The target is a dTTP/UTP pyrophosphatase, possibly a single domain of it, with this sequence: MTTSEPQRPNKRQQLDERQQLDENQQLDENQQLDENQQSDETQPTSAPAATLVLASASPRRQELIAKLGLPVIIRPSDADENTPPDWSPATIVEELSLRKARAVAEATDRSELAGGAPLAIVVGSDTIVALAGEAMGKPKDESDAEAMLSRLQGRSHEVYTGVTLLDPGTGRAVTRHQVTKVRMKTLSPEQIRRYVATGEPMDKAGAYGIQGGGALLVESIEGDFYGVMGLPVSLVAGMLESFDIVLP

Its site is built mostly from loops. A47, A49, P118 and L119 offer a nonpolar surface, beside the stretch from D167 to R172 and the acidic D244. Structures and binding outcomes here are all computed, and none is measured.

The starting binder is a 70-residue miniprotein: SERERAIAAVRYVIEVLRRLLRKLIKEWQKGNNPDILEEIAKVRAALRILYRYLERLERSGNAEVIREFQ

Modelled complex:
Amino acid sequence: MTTSEPQRPNKRQQLDERQQLDENQQLDENQQLDENQQSDETQPTSAPAATLVLASASPRRQELIAKLGLPVIIRPSDADENTPPDWSPATIVEELSLRKARAVAEATDRSELAGGAPLAIVVGSDTIVALAGEAMGKPKDESDAEAMLSRLQGRSHEVYTGVTLLDPGTGRAVTRHQVTKVRMKTLSPEQIRRYVATGEPMDKAGAYGIQGGGALLVESIEGDFYGVMGLPVSLVAGMLESFDIVLP
Amino acid sequence: SERERAIAAVRYVIEVLRRLLRKLIKEWQKGNNPDILEEIAKVRAALRILYRYLERLERSGNAEVIREFQ
């Protein structure tokens, strides 16, 4: 029996250094250079079953979703994030993750979302810090960031991350949340001021980021480190099985 | 109950269509035949109708929803 000769398309592409240049929309090209520098022979090994559409502007979520190894389109959500004051942290993150995914699915042509794949799966997410059941958002200014860290230091708190996967073609949505317990070191007011002065707290719930300089503030975690960063990629991979996508 | 039986029947049809969808996607990945993308879109449109109906059955819990689809 003879076998066919595949056409060799061209070059491979590498994404590692370009993450720093993330913009509104980015197609992941997770191809590795061969051990030799072959210039033009890169070809996807198989057509992907789905494109992930990230309904988030967060650079951390953009970095994390790339780990799933599917093509990614970035479509930041403009959904309203106001919530009733009596919602639990779990309800807040689940409902907001759903709102974000729905807003993107409704605002964009389905063919544009799929990027040539047979499926498009919109990924919405929301993350909050809860201390003694009370949600903490992003700080309004540096003084607020210092106050937040003063409340968190020397205690344990919970990080809630909600995830929605939504298929615009079927309208099906699956929503889950994850809770990670974080113990923060005892910190002096001077240590807090030095960390806040870096600027890192200002776009993060609870006024810290575990991946960056905030790593120095955390004593331990129980749960998913990536969930604390903003997207629990292991949970997302499991949720994709509801859409018959099995990873790795 | 009548509601529970309707939910089970809708879920069965959804599962049949999901199996077909998996088969079609695998066929598309093997050959990248654009006609298969059209079939995939048709199956997903049918699933859209069924998922809406299932949502109404699960949310409502009353006979009015069941009669509407009978």

From its first helix, R18 and R22 form salt bridges with target D244, while I25, W28 and Q29 meet the nonpolar surface. From its second, L37 and I40 cover P118, R44 pairs with D167, and L47, R48 and Y51 surround T170. Mutations always refer to the binder.

I25V/I66H leaves computed binding about level. The shorter valine keeps target A49 but loses P118 and L119 as the pose shifts, and position 66 has no lasting contact either way. The starting binder remains the working design.

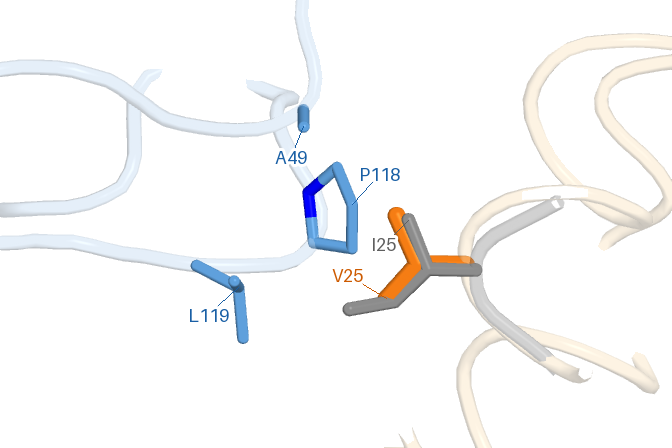
I25V beside target A49, P118 and L119, with the old side chain gray, the new one orange and target residues blue. Here and below, any dashes link polar atoms that lie close in one sampled model; the text goes by what most predictions agree on, which may be fewer bonds.

R18K/R22L/R44E is disfavored by the calculation. The model cannot place this binder reliably, so any explanation rests on the old contacts. All three arginines paired with target aspartates. Lysine keeps the charge at 18, but leucine cannot pair with D244, and glutamate would probably repel D167.

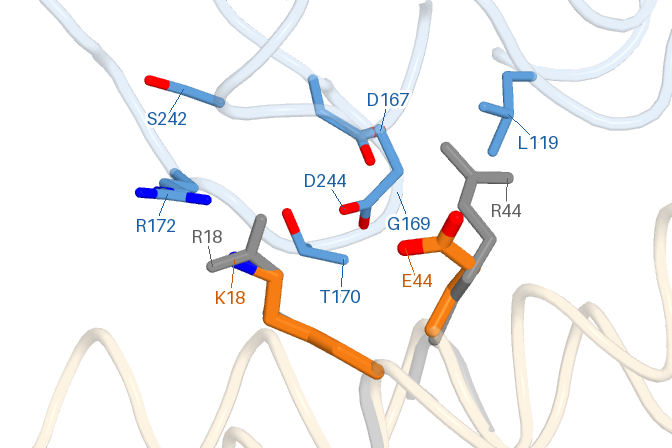
R44E and R18K laid onto the earlier pose, near target D167, R172, S242 and D244.

With R18F/R22E/R44V, computed binding goes down sharply. Again no dependable pose emerges. None of the replacements can make the old salt bridges, and E22 would put a negative charge by target D244, which suggests that the acidic groups here need positive partners.

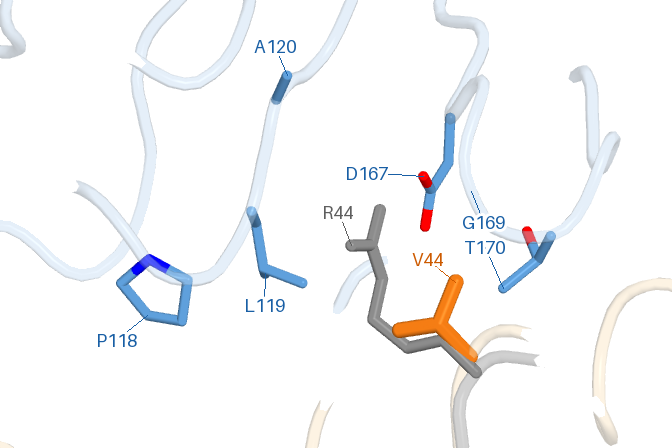
R44V laid onto the earlier pose, near target L119, D167 and T170.

I25Q/Q29M/R44E is less likely to bind, by the model. Its placement is uncertain too. Glutamine makes a nonpolar contact polar, methionine lacks the side-chain hydrogen bond to the backbone of target A47, and glutamate reverses the charge facing D167. Any of these could contribute.

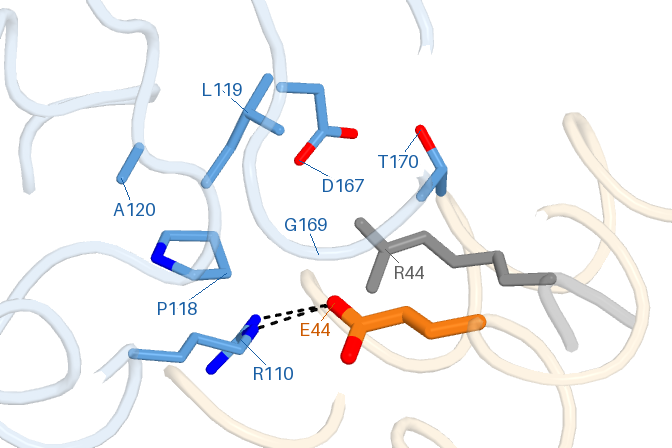
R44E with target R110, L119, D167 and T170.

The calculation favors V13K/E27K/A41D. None of the original residues held a steady target contact. In the shifted pose, K13 forms a salt bridge with target D16 and K27 grazes Q32, both in the repetitive, acid-rich N-terminal segment, where lysines plausibly suit the charge. D41 has no lasting partner in this pose. All three mutations enter the working design.

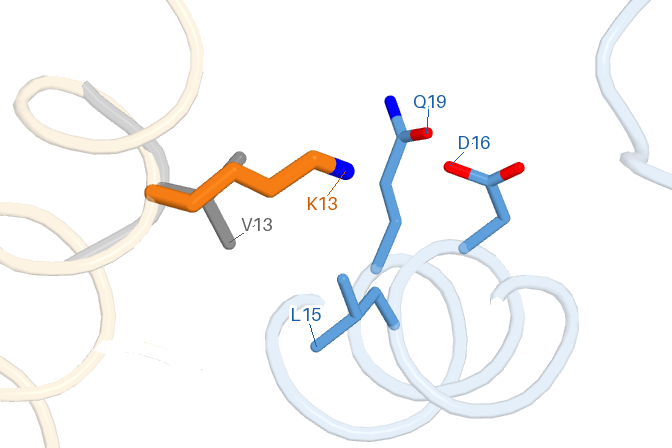
V13K with target L15, D16 and Q19, the old binder laid onto the new pose.

Computed binding goes down with R18N/E39A/F69Y. R18 paired with target D244 and hydrogen-bonded to the S242 backbone, whereas the short, neutral asparagine only skims R172 and D244. A39 meets target L27, Y69 brushes the N-terminal segment, and binder K27 gains a salt bridge with D34, but these additions apparently do not make up the loss.

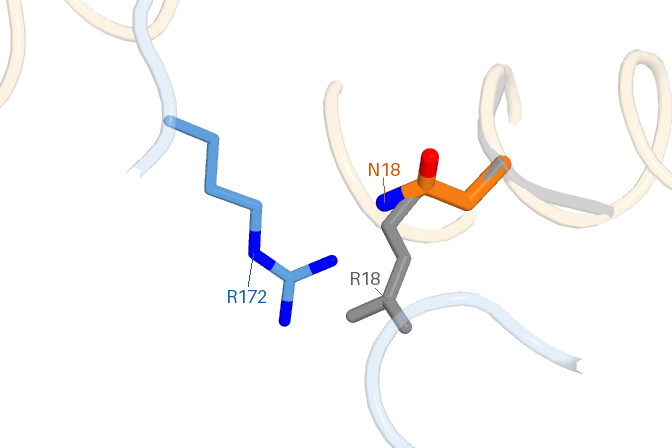
R18N near target R172, the old binder laid onto the new pose.

Q29M/E39K/R44Y is strongly disfavored by the calculation. The model finds no convincing arrangement. Position 39 had no steady contact to lose, so the likelier causes are the missing hydrogen bond from 29 to target A47 and a bulky, neutral tyrosine that leaves D167 without its salt bridge.

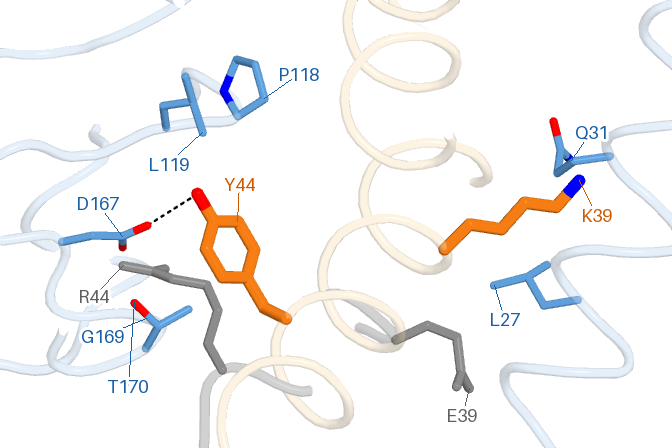
R44Y and E39K with target L27, Q31, L119, D167 and T170.

I25V/I36V is about as likely to bind as the working design, by the model. This time valine reaches all of target A49, P118 and L119, and binder Q29 adds a contact with A49. Position 36 stays off the interface. Both valine variants suggest that 25 tolerates a slightly smaller branched side chain, though neither is kept.

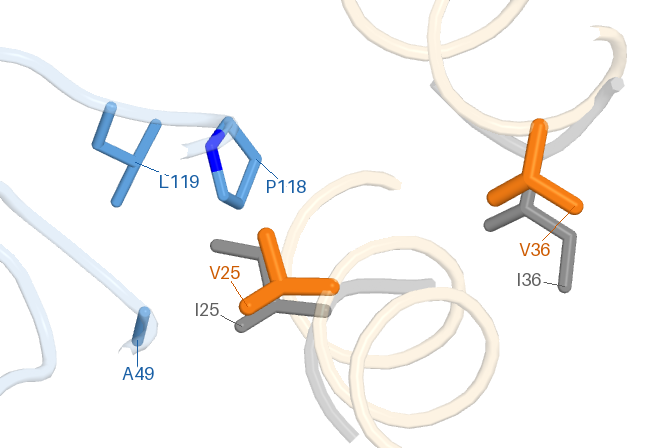
I25V and I36V, with target A49, P118 and L119.

For L21R/K23R/R44T, computed binding goes up. R44 had paired with target D167, hydrogen-bonded to the P118 backbone and lain against L119 and T170, while the small threonine simply rests on G169. R21, at a formerly unengaged position, takes over both the D167 salt bridge and the L119 contact, and R23 newly meets E35. This handover may explain why R44 can go here, since the earlier variants that replaced it supplied no arginine at 21. The working design takes all three mutations.

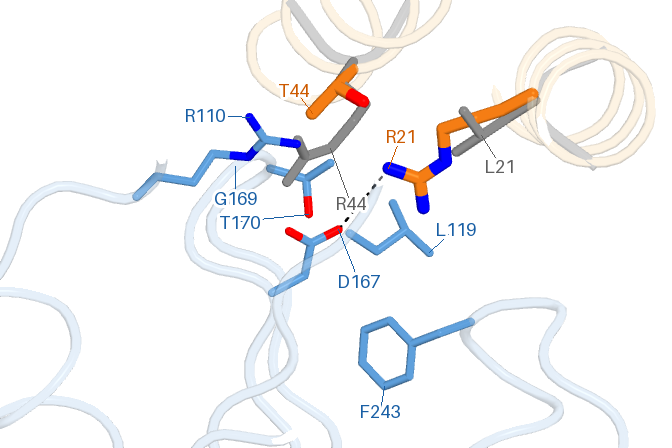
R44T and L21R with target L119, D167, G169 and T170, the old binder laid onto the new pose.

I25R/L37S/A46L is much less likely to bind, by the model. R25 still meets target P118 and L119 and hydrogen-bonds to the F243 backbone, but gives up A49. Serine loses the P118 contact at 37, and L46 loses alanine's faint contacts with Q20 and N24. Binder W28 gains G116 and A117, while R21 slips off L119. Polar side chains seem a poor match for this nonpolar patch.

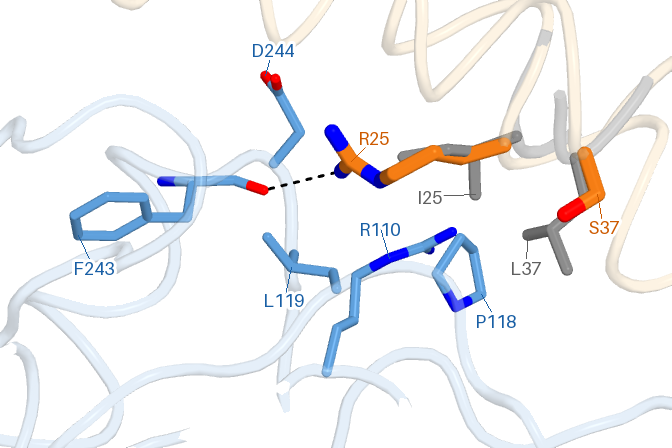
I25R and L37S with target P118, L119 and F243, the old binder laid onto the new pose.

The calculation shows no clear preference for or against R22S/L37Y/L50F. Serine still touches target D244 but cannot form the salt bridge. Y37 keeps P118 and adds contact with A117, including a hydrogen bond to its backbone, and F50 meets target L21 as leucine did. Gains and losses may cancel, and the working design stands.

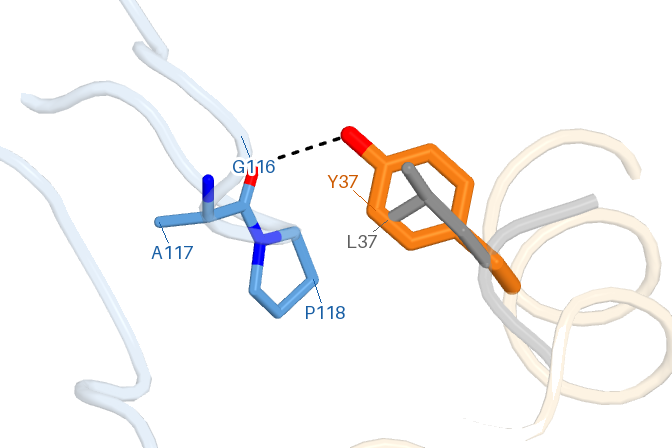
L37Y with target G116, A117 and P118.

V16I/K30A/R48L sends computed binding steeply down. L48 retains contact with target T170, but a hydrocarbon side chain cannot replace arginine's hydrogen bond to the P168 backbone. I16 also loses target D28, and A30 loses glancing contacts with Q38 and D40. The hydrogen bond is a plausible cause, though it is not tested alone.

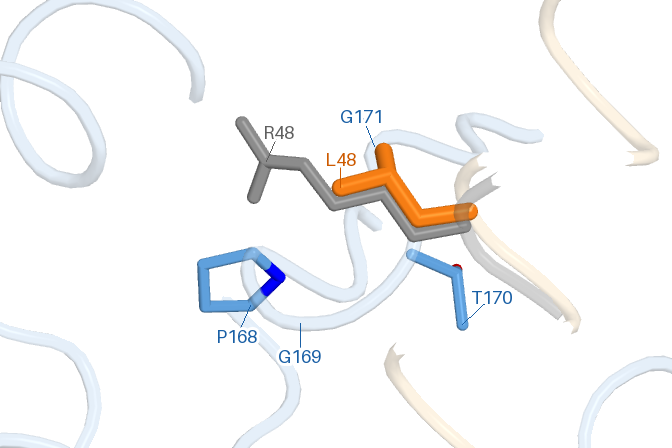
R48L with target P168, G169, T170 and G171.

By the model, L17T/Q29L is less likely to bind. Q29 lay against target T45 and A47 and hydrogen-bonded to the A47 backbone, whereas leucine touches only A49. T17 gives up the contact with target N24. The exposed backbone of the A47 loop seems to call for a polar partner long enough to reach it.

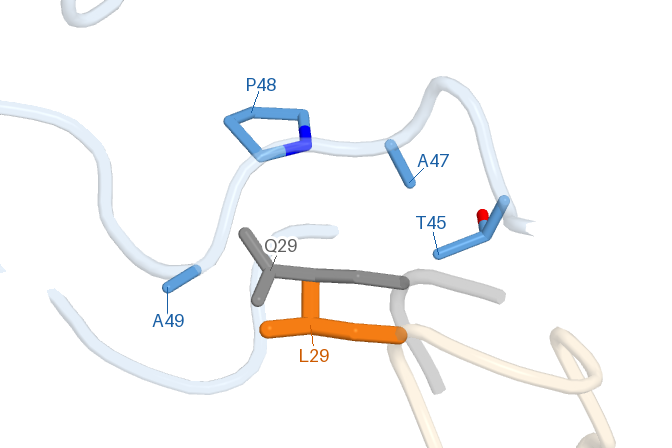
Q29L with target T45, A47, P48 and A49.

L37M/Y53K is favored by the calculation. Methionine covers target P118 as leucine did, and position 53 has no steady contact before or after, so the contacts do not explain the gain. The flexible methionine may fit the proline ring better in the shifted pose. Both mutations join the working design.

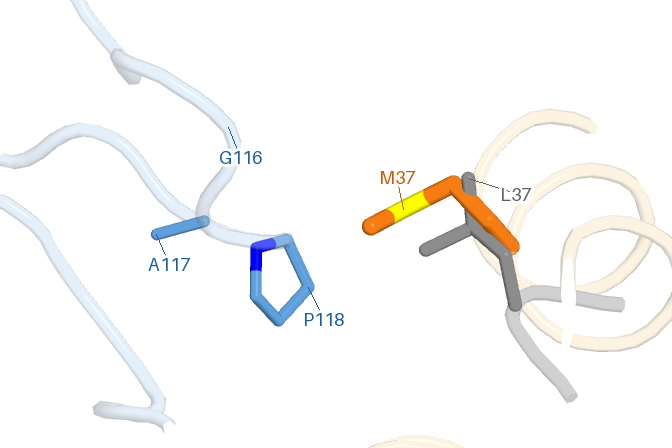
L37M with target G116, A117 and P118.

Q29S/L47M/Y51E brings a large drop in computed binding. No reliable pose is found. Serine is probably too short to reach the backbone of target A47, methionine reshapes a contact with T170, and glutamate removes the ring that lay across T170 and R172. A possible charge pair with R172 does not rescue the combination.

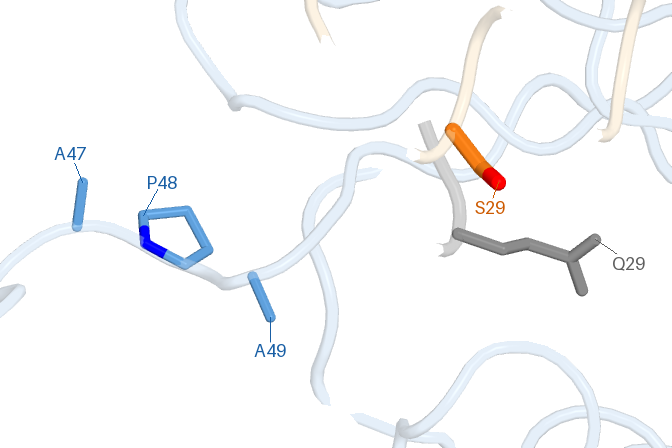
Q29S with target A47, P48 and A49.

The calculation heavily disfavors K27E/N33V/R48F. Like leucine before it, F48 keeps target T170 but loses backbone hydrogen bonding, here to both P168 and G169. E27 drops the light contacts with target D34 and Q37, V33 stays unengaged, and binder R21 loses L119. The two nonpolar replacements at 48 together suggest a need for a hydrogen-bond donor.

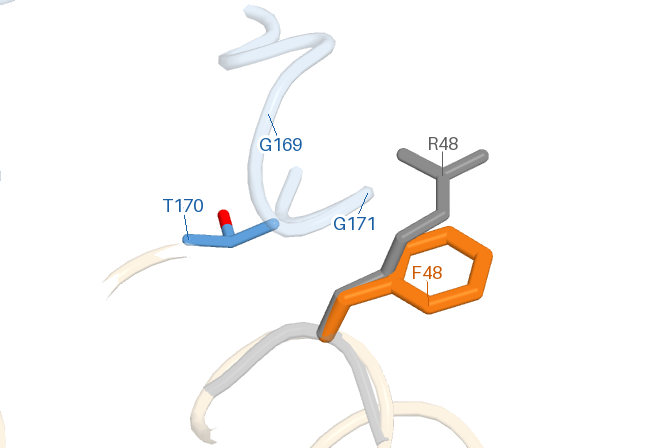
R48F with target G169, T170 and G171, the old binder laid onto the new pose.

The best design overall carries V13K/L21R/K23R/E27K/L37M/A41D/R44T/Y53K. The model places it with confidence and finds it far more likely to bind than the start. In this complex, binder D41 also forms a salt bridge with target R110.

Its sequence is: SERERAIAAVRYKIEVLRRLRRRLIKKWQKGNNPDIMEEIDKVTAALRILYRKLERLERSGNAEVIREFQ

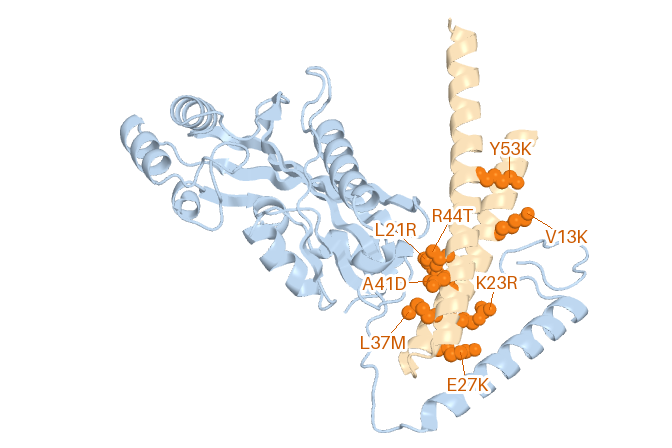
The whole final complex, with the target pale blue, the binder pale orange and side chains that differ from the start as orange spheres.

The predictions favor a binder that answers the target's charges around a nonpolar center. Arginines at binder positions 18 and 22 pair with D244, although serine at 22 is tolerated in one combination. D167 appears to need an arginine, supplied from 44 or, in the best design, from 21 alongside a small T44. Aspartate at 41 complements R110. The surface around A47, A49, P118 and L119 suits isoleucine or valine at 25, tryptophan at 28, a sizeable hydrophobic residue such as methionine at 37, and isoleucine at 40. Q29 and R48 supply hydrogen bonds to the target's loop backbones, while L47 and Y51 cover T170.

The predictions argue against leaving D167 unpaired, placing acids opposite either aspartate, putting strongly polar residues at 25 or a small polar one at 37, and trading Q29 or R48 for nonpolar side chains. Because every variant changes several residues, these preferences are inferred from combinations.